The target is a CoA-binding domain-containing protein from Pezizomycotina: METAIRTFFANPRFAVVGASSDTAKYGYKVFAWYLSHGLPVTGINPKTPTILEQQTVPGLDSLEAPSETSVSIITPPAITLKTVERAKELGIKVVWCQPGSENEEVLQFAKNNGITCIANGACVLVDGENGLKLAGRDWKL

The starting antibody Fv, numbered sequentially along each chain: VH: QVQLVQSGAEVKKPGASVKVSCKASGYTFTKRYLSWVRQAPGQGLEWMGWIDPEDDWTNYAQKLQGRVTMTTDTSTSTAYMELRSLRSDDTAVYYCARHSEKDVDSLDLWGRGTLVTVSS VL: DIQMTQSPSSVSASVGDRVTITCRASQGKDFPVAWYQQKPGKAPKLLIYATSTLQSGVPSRFSGSGSGTDFTLTISSLQPEDFATYYCQQSIFYFSTFGGGTKVEIK

In silico complex, binder last:
Amino acid sequence: METAIRTFFANPRFAVVGASSDTAKYGYKVFAWYLSHGLPVTGINPKTPTILEQQTVPGLDSLEAPSETSVSIITPPAITLKTVERAKELGIKVVWCQPGSENEEVLQFAKNNGITCIANGACVLVDGENGLKLAGRDWKL
Amino acid sequence: QVQLVQSGAEVKKPGASVKVSCKASGYTFTKRYLSWVRQAPGQGLEWMGWIDPEDDWTNYAQKLQGRVTMTTDTSTSTAYMELRSLRSDDTAVYYCARHSEKDVDSLDLWGRGTLVTVSS
Amino acid sequence: DIQMTQSPSSVSASVGDRVTITCRASQGKDFPVAWYQQKPGKAPKLLIYATSTLQSGVPSRFSGSGSGTDFTLTISSLQPEDFATYYCQQSIFYFSTFGGGTKVEIK
Repeated sequence: METAIRTFFANPRFAVVGASSDTAKYGYKVFAWYLSHGLPVTGINPKTPTILEQQTVPGLDSLEAPSETSVSIITPPAITLKTVERAKELGIKVVWCQPGSENEEVLQFAKNNGITCIANGACVLVDGENGLKLAGRDWKL
Repeated sequence: QVQLVQSGAEVKKPGASVKVSCKASGYTFTKRYLSWVRQAPGQGLEWMGWIDPEDDWTNYAQKLQGRVTMTTDTSTSTAYMELRSLRSDDTAVYYCARHSEKDVDSLDLWGRGTLVTVSS
Repeated sequence: DIQMTQSPSSVSASVGDRVTITCRASQGKDFPVAWYQQKPGKAPKLLIYATSTLQSGVPSRFSGSGSGTDFTLTISSLQPEDFATYYCQQSIFYFSTFGGGTKVEIK
């Protein structure tokens, strides 16, 4: 777990699949966490072009440097699987499945394809600051 | 009026299943998560899981994984919680509760509860 | 997972007393806590969310505070309608845990 989290925060860029502007949704809290810590993050949302005054992109295909991007995923497992399948094709090497976003099929796909997958109850809101410390990374509040 | 109306009390035998309903009114059903919380007689509150009615995304408490299924019917604004393989220690009042839009982690509206009794 | 240790388990108090109830989280430093009131035979009612924000319609004699892993609910001047059981809750991303409860009884 600590090694995977260190790897996650070692990348220069981040993306949030399932980012939301709706304060009633957990995708809002996750995206806001990255912004509040001053981390370079891209929100991924197929329908909403601006979230928290940041321009979003509709999918992983629009990321500038996917192989240097760590991806937080906050979506139902069926959507998570499609996201991780696309992540493999784009050379994304590490994903963080927020609680409830993975199932056995997601985990097996990531394992079979050499994608580091943080899962099984790990939450960036709980473990993220300690993860930044483990990676020797500065952040703002 | 904003409310959550739950189905009536149930008596079940061990090994059976129960399905409790929770009908929402007075707000947009798909805009708020719903949690299920149970309380055994004389005991505290135990969170069971939540569901997003917009896409049926669920998260269950680990100890209930494999025994619980939460669903919604958006055409009737109704949430359901099914608990299978019932045991005597599943005897409890089962509440549905709505997540707040101001703080997604808090539960700002509660149903009156449904007593489920599991006895041989 | 998060565990919430709530204390005391009960308190006897008189109308007008100041009552203090505490919760300690096993993890999740500085993560927000909610507080609920429950009367016998009734559903819980949200009092405080985000550690210190009063829910609409809740009297100002209720207040919440806390930092790190230690959180407090205070009733500044206990009223007859405040005799109830109180629960804390911490919910850090999808998973919610309640404290064991504190029963506030008439002395």

Every structure and every effect on binding described here is computed, and none has been measured.

## Step 1: VH Y33F + D52E

VH Y33F + D52E leaves predicted binding about the same. F33 in CDR-H1 still lies against target K25 and Y26, but without the hydroxyl it loses the hydrogen bond to the Y26 backbone. E52 in CDR-H2 keeps the salt bridge to target K25. With other contacts rearranging, that hydroxyl appears dispensable, and the starting design stays.

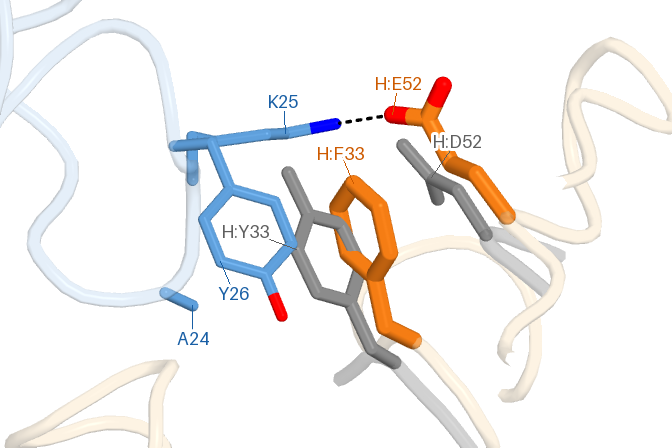
VH Y33F + D52E beside target A24, K25 and Y26, with old side chains gray, new ones orange and target residues blue. These views use one predicted model apiece and draw its polar contacts as dashes; the text follows the consensus of the predictions, so the two can differ.

## Step 2: VH V104W

Computed binding drops sharply with VH V104W. The valine in CDR-H3 fits against target A24, K25, Y26 and K29, whereas the tryptophan variant cannot be placed reliably on the target. An indole is probably too large for this spot, and valine stays.

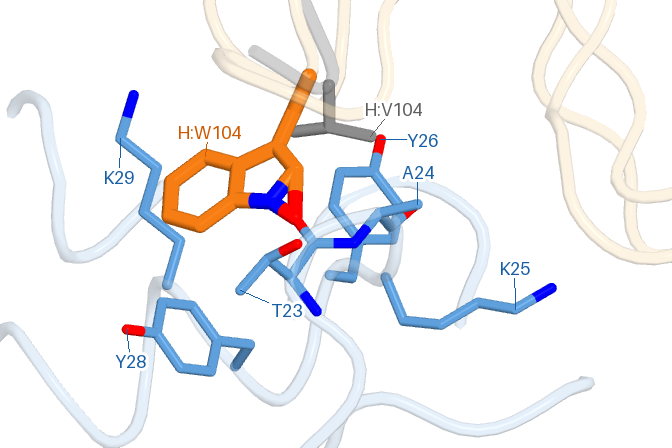
VH V104W with target A24, K25, Y26 and K29.

## Step 3: VH W50Y + VL F93W

VH W50Y + VL F93W makes little difference to computed binding. VH Y50 meets target Y26 as the tryptophan did. In CDR-L3, W93 keeps target Y26, I74 and Q98, trades packing on P99 and C123 for V30, and hydrogen bonds to the P99 backbone. Both sites seem to accept another aromatic ring, but neither mutation is kept.

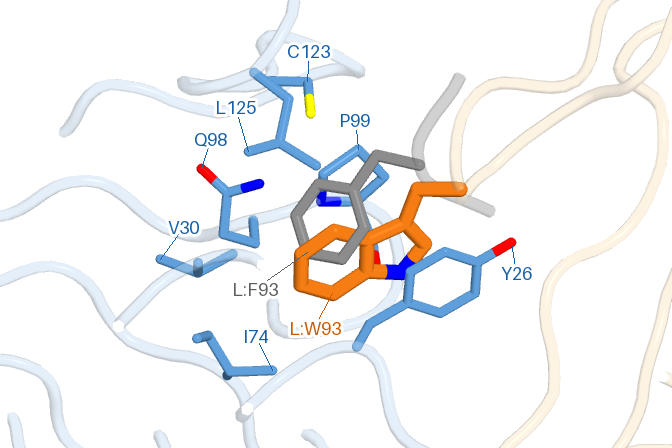
VL F93W among target Y26, V30, I74, Q98 and P99.

## Step 4: VH Y33W + N59F

VH Y33W + N59F is predicted to weaken binding greatly, and no dependable pose emerges. Y33 had contacted target K25 and Y26, while N59 in CDR-H2 had hydrogen bonded to the target G100 backbone. Both replacements add bulk, and phenylalanine cannot make that bond, so either could be responsible. The pair is dropped.

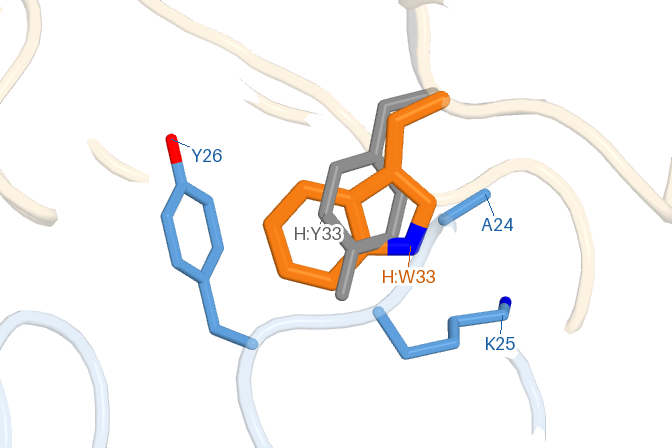
VH Y33W near target A24, K25 and Y26.

## Step 5: VH N59K + VL F31L

With VH N59K + VL F31L, computed binding holds level. VH K59 only grazes target G100, and VL L31 in CDR-L1 reaches target V126 but no longer L125. The VH T30 backbone picks up a hydrogen bond to target K25. The N59 hydrogen bond therefore looks optional, and the starting design remains the best design so far.

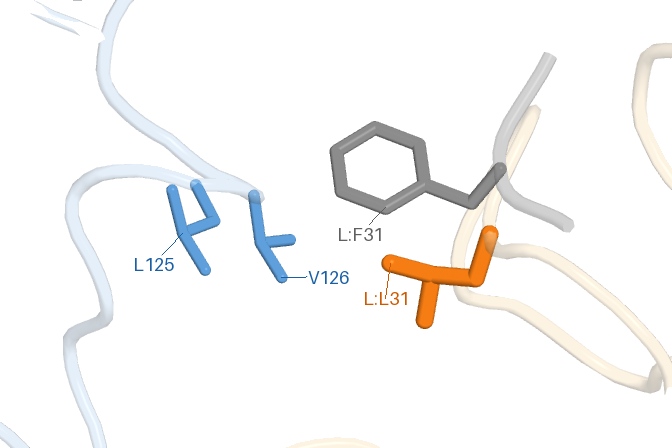
VL F31L next to target L125 and V126.

## Step 6: VL F95P

Predicted binding barely moves with VL F95P. Neither residue at this CDR-L3 position has a lasting target contact, yet the pose shifts, perhaps because proline constrains the loop. Contacts with target K25 increase, hydrogen bonds to target T23 and G100 disappear, and VH E54 approaches the like-charged target D22. The mutation is not retained.

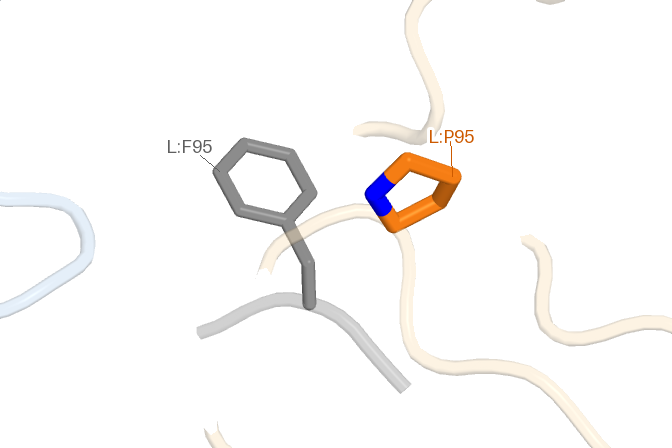
VL F95P, with the old binder laid onto the new pose and no target residue close enough to draw.

## Step 7: VH T30S

VH T30S has no appreciable effect on computed binding. Threonine and serine both just brush target K25 from CDR-H1, so the missing methyl group probably contributes little. Threonine stays.

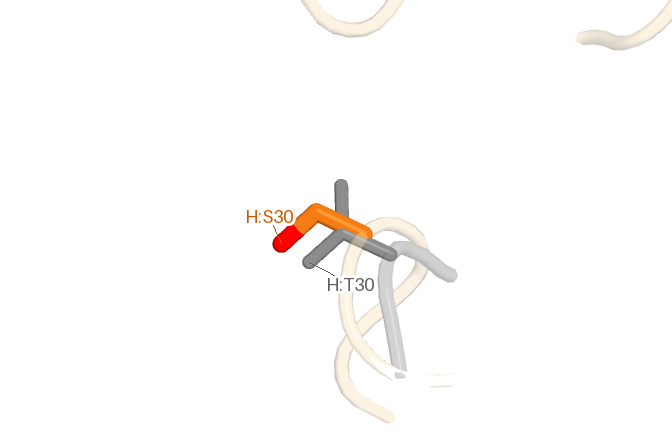
VH T30S, with no target residue near enough to show.

## Step 8: VL K29R + S91G

VL K29R + S91G is predicted to strengthen binding. The CDR-L1 lysine had no stable contact, but arginine lies against target V126, hydrogen bonds to its backbone and forms a salt bridge with target D127. G91 in CDR-L3 gives up a marginal contact with target Y26, and VL I92 eases away from V126. Arginine's reach and broad guanidinium group offer a plausible explanation, though glycine may contribute. Both mutations enter the best design so far.

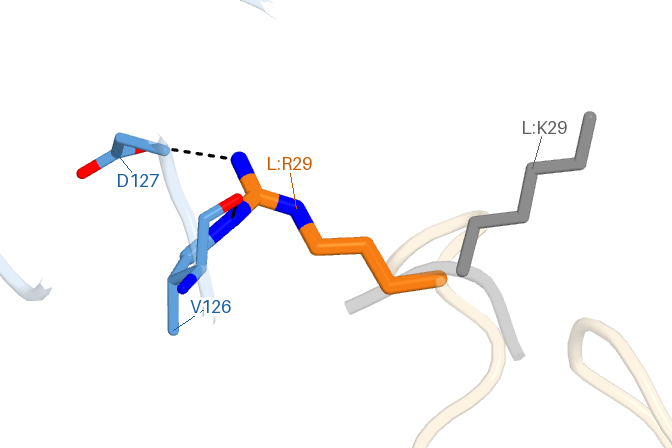
VL K29R beside target V126 and D127.

## Step 9: VH Y33W + E101Q

Computed binding falls steeply with VH Y33W + E101Q. W33 keeps target Y26 but loses K25 and the backbone hydrogen bond, and VH W50 also comes off Y26. Q101 in CDR-H3 loses the bond from its backbone to target T23. Since step 4 also included Y33W, crowding by the indole is a reasonable suspicion, though it is never tested alone. Neither mutation is kept.

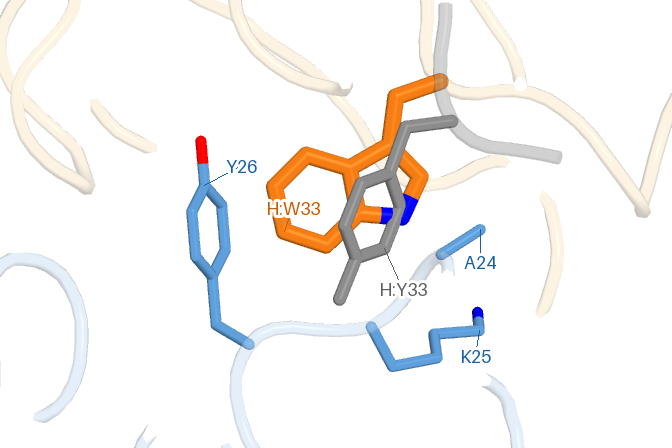
VH Y33W against target A24, K25 and Y26.

## Step 10: VH D52T

VH D52T leaves computed binding essentially unchanged. Threonine loses the salt bridge to target K25, and VH Y33 loses its hydrogen bond to the target Y26 backbone. VH E54 still pairs with K25, and VH D103 gains a salt bridge to target K29, which may compensate. Aspartate stays.

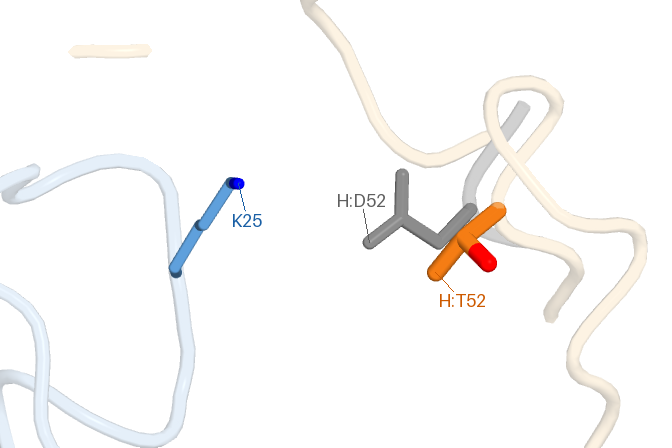
VH D52T near target K25.

## Step 11: VH D52G + VL F93I

VH D52G + VL F93I is predicted to weaken binding markedly. The losses around VH G52 resemble those tolerated in step 10. VL I93, however, keeps only target Y26, giving up Q98, P99 and C123. A short, branched side chain may not reach across this patch, although glycine could also loosen CDR-H2. Both are discarded.

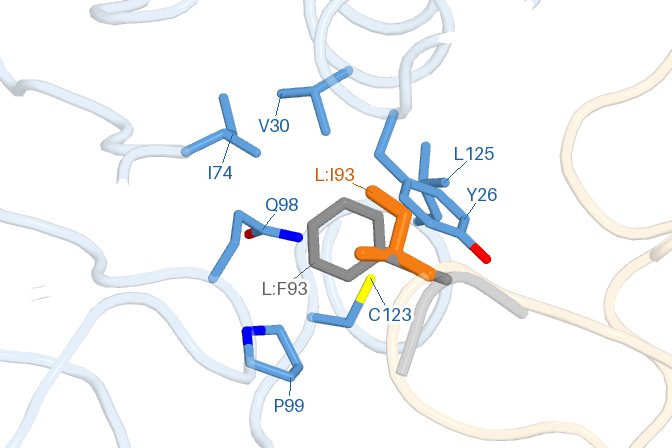
VL F93I with target Y26, Q98, P99 and C123.

## Step 12: VH S100E + VL I92V

Computed binding goes down a long way with VH S100E + VL I92V, and the complex has no trustworthy pose. Before the change, VH S100 only skimmed target A24, and VL I92 only skimmed target V126. Those faint contacts do not explain the loss, though a larger, charged residue might disturb CDR-H3. The pair is set aside.

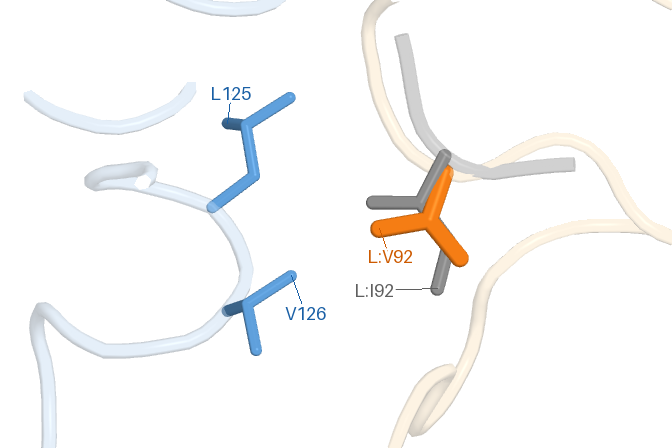
VL I92V near target L125 and V126.

## Step 13: VH L107F

Computed binding goes up with VH L107F. Neither side chain makes a steady target contact, so the effect is presumably indirect, perhaps through support for CDR-H3. VH D105 now rests against target Y26 and VL I92 against target V126, while VH V104 leaves target K29. F107 joins the best design so far.

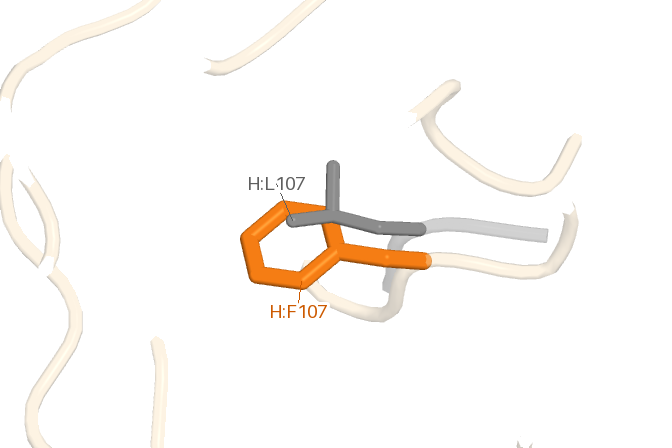
VH L107F, with no target residue within drawing range.

## Step 14: VL R29E + F31Y

VL R29E + F31Y is predicted to weaken binding. E29 loses arginine's hydrogen bond to the target V126 backbone, and Y31 keeps V126 but loses L125. Glutamate cannot donate that bond and may be repelled by nearby target D127 and E129. Leucine at VL 31 lost L125 without evident cost in step 5, which points tentatively to the charge reversal. R29 and F31 stay.

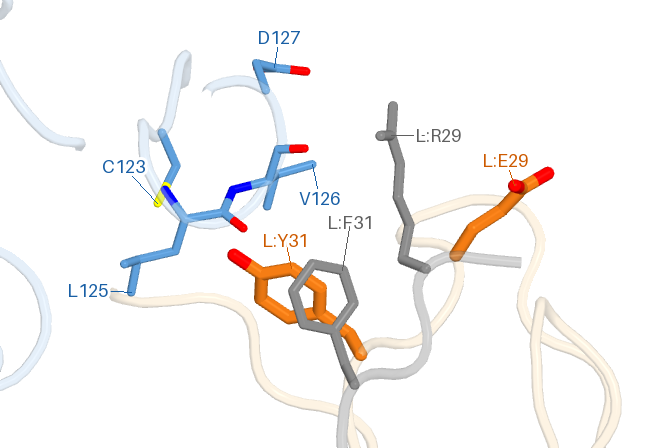
VL R29E + F31Y beside target L125, V126 and D127.

## Step 15: VL F93M + Y94S

Predicted binding strengthens with VL F93M + Y94S. M93 keeps target Y26, Q98 and P99 while losing V30, I74, C123 and a hydrogen bond to Y26. S94 keeps P99 and releases C123. Elsewhere, VH N59 settles against target P99, and VH E101 makes a backbone-to-backbone hydrogen bond with target A24. Slimmer side chains may let the loops seat better, with methionine retaining reach that isoleucine lacked. Both are carried forward.

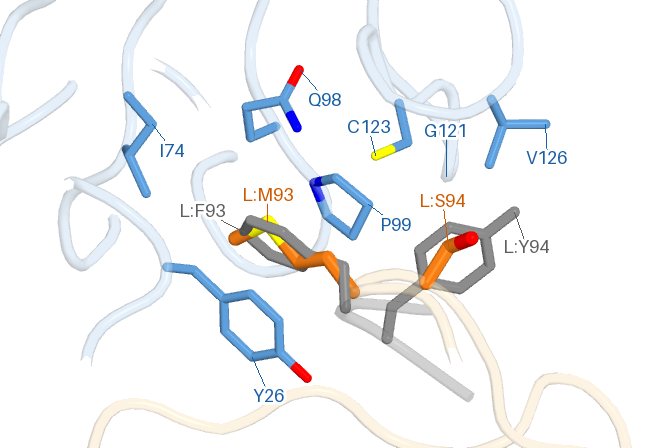
VL F93M + Y94S with target Y26, Q98, P99 and C123.

## Step 16: VH S100G + D105S

VH S100G + D105S keeps computed binding about level. G100, like serine, hardly meets target A24. S105 loses the hydrogen bond and packing with target Y26 and the salt bridge to target K29, while VH V104 shifts from target K25 to K29. The contacts do not explain why so little is lost overall. The best design so far is unchanged.

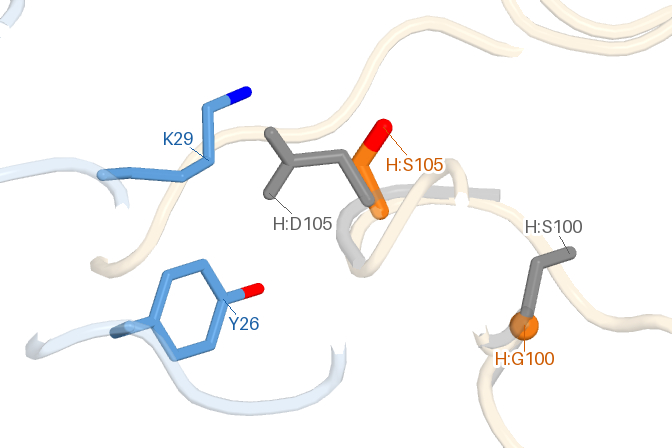
VH S100G + D105S near target Y26 and K29.

## Step 17: VH W57M + S100G

VH W57M + S100G is predicted to strengthen binding. M57 in CDR-H2 loses tryptophan's hydrogen bond to the target G100 backbone, but still covers target I74, T75, P76 and G100 and adds S101. VH G100 remains marginal at target A24. Flexible methionine may follow these target loops more closely, although neither mutation is tested alone. Both are kept.

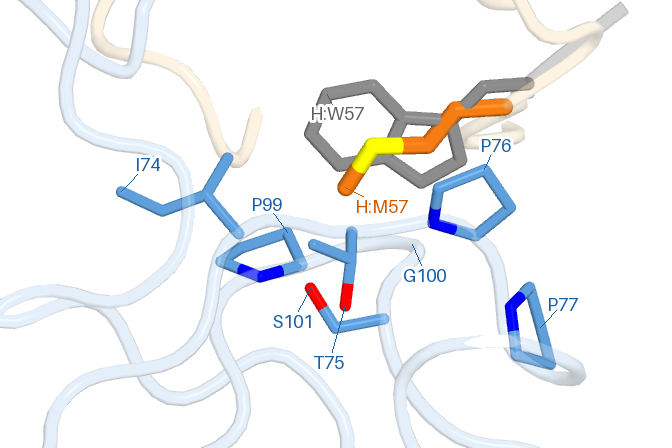
VH W57M against target I74, T75, P76, G100 and S101.

## What the predictions favor

The best design overall comes from step 17, carrying VH W57M + S100G + L107F and VL K29R + S91G + F93M + Y94S. It has a confidently modelled interface and is predicted to bind much more strongly than the starting design.

Its sequence is: VH: QVQLVQSGAEVKKPGASVKVSCKASGYTFTKRYLSWVRQAPGQGLEWMGWIDPEDDMTNYAQKLQGRVTMTTDTSTSTAYMELRSLRSDDTAVYYCARHGEKDVDSFDLWGRGTLVTVSS VL: DIQMTQSPSSVSASVGDRVTITCRASQGRDFPVAWYQQKPGKAPKLLIYATSTLQSGVPSRFSGSGSGTDFTLTISSLQPEDFATYYCQQGIMSFSTFGGGTKVEIK

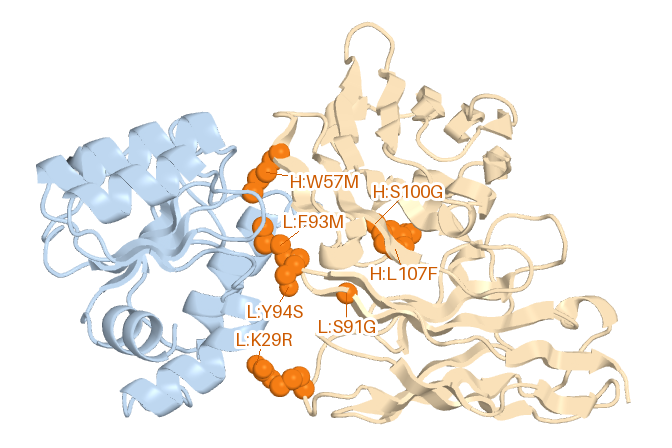
The final complex, with the target pale blue, the binder pale orange and side chains that differ from the start as orange spheres.

The predictions favor enclosing target Y26 with aromatic rings at VH 33 and 50, a compact hydrophobic residue at VH 104 and a long nonpolar one at VL 93. Methionine suits both VL 93, beside a small VL 94 at target P99, and VH 57, over the target loops around P76 and G100. Target L125 and V126 take hydrophobic residues at VL 31 and 92, flanked by arginine at VL 29, which bonds to the V126 backbone and finally pairs with target E129.

Acidic VH 52, 54 and 105 complement target K25 and K29, although the salt bridges from 52 and 105 each appear expendable. Away from the contact surface, phenylalanine is favored at VH 107.

The clearest thing to avoid is tryptophan at VH 104. Tryptophan at VH 33, glutamate at VH 100 or VL 29, and isoleucine at VL 93 also look unfavorable, though each is seen only alongside another mutation.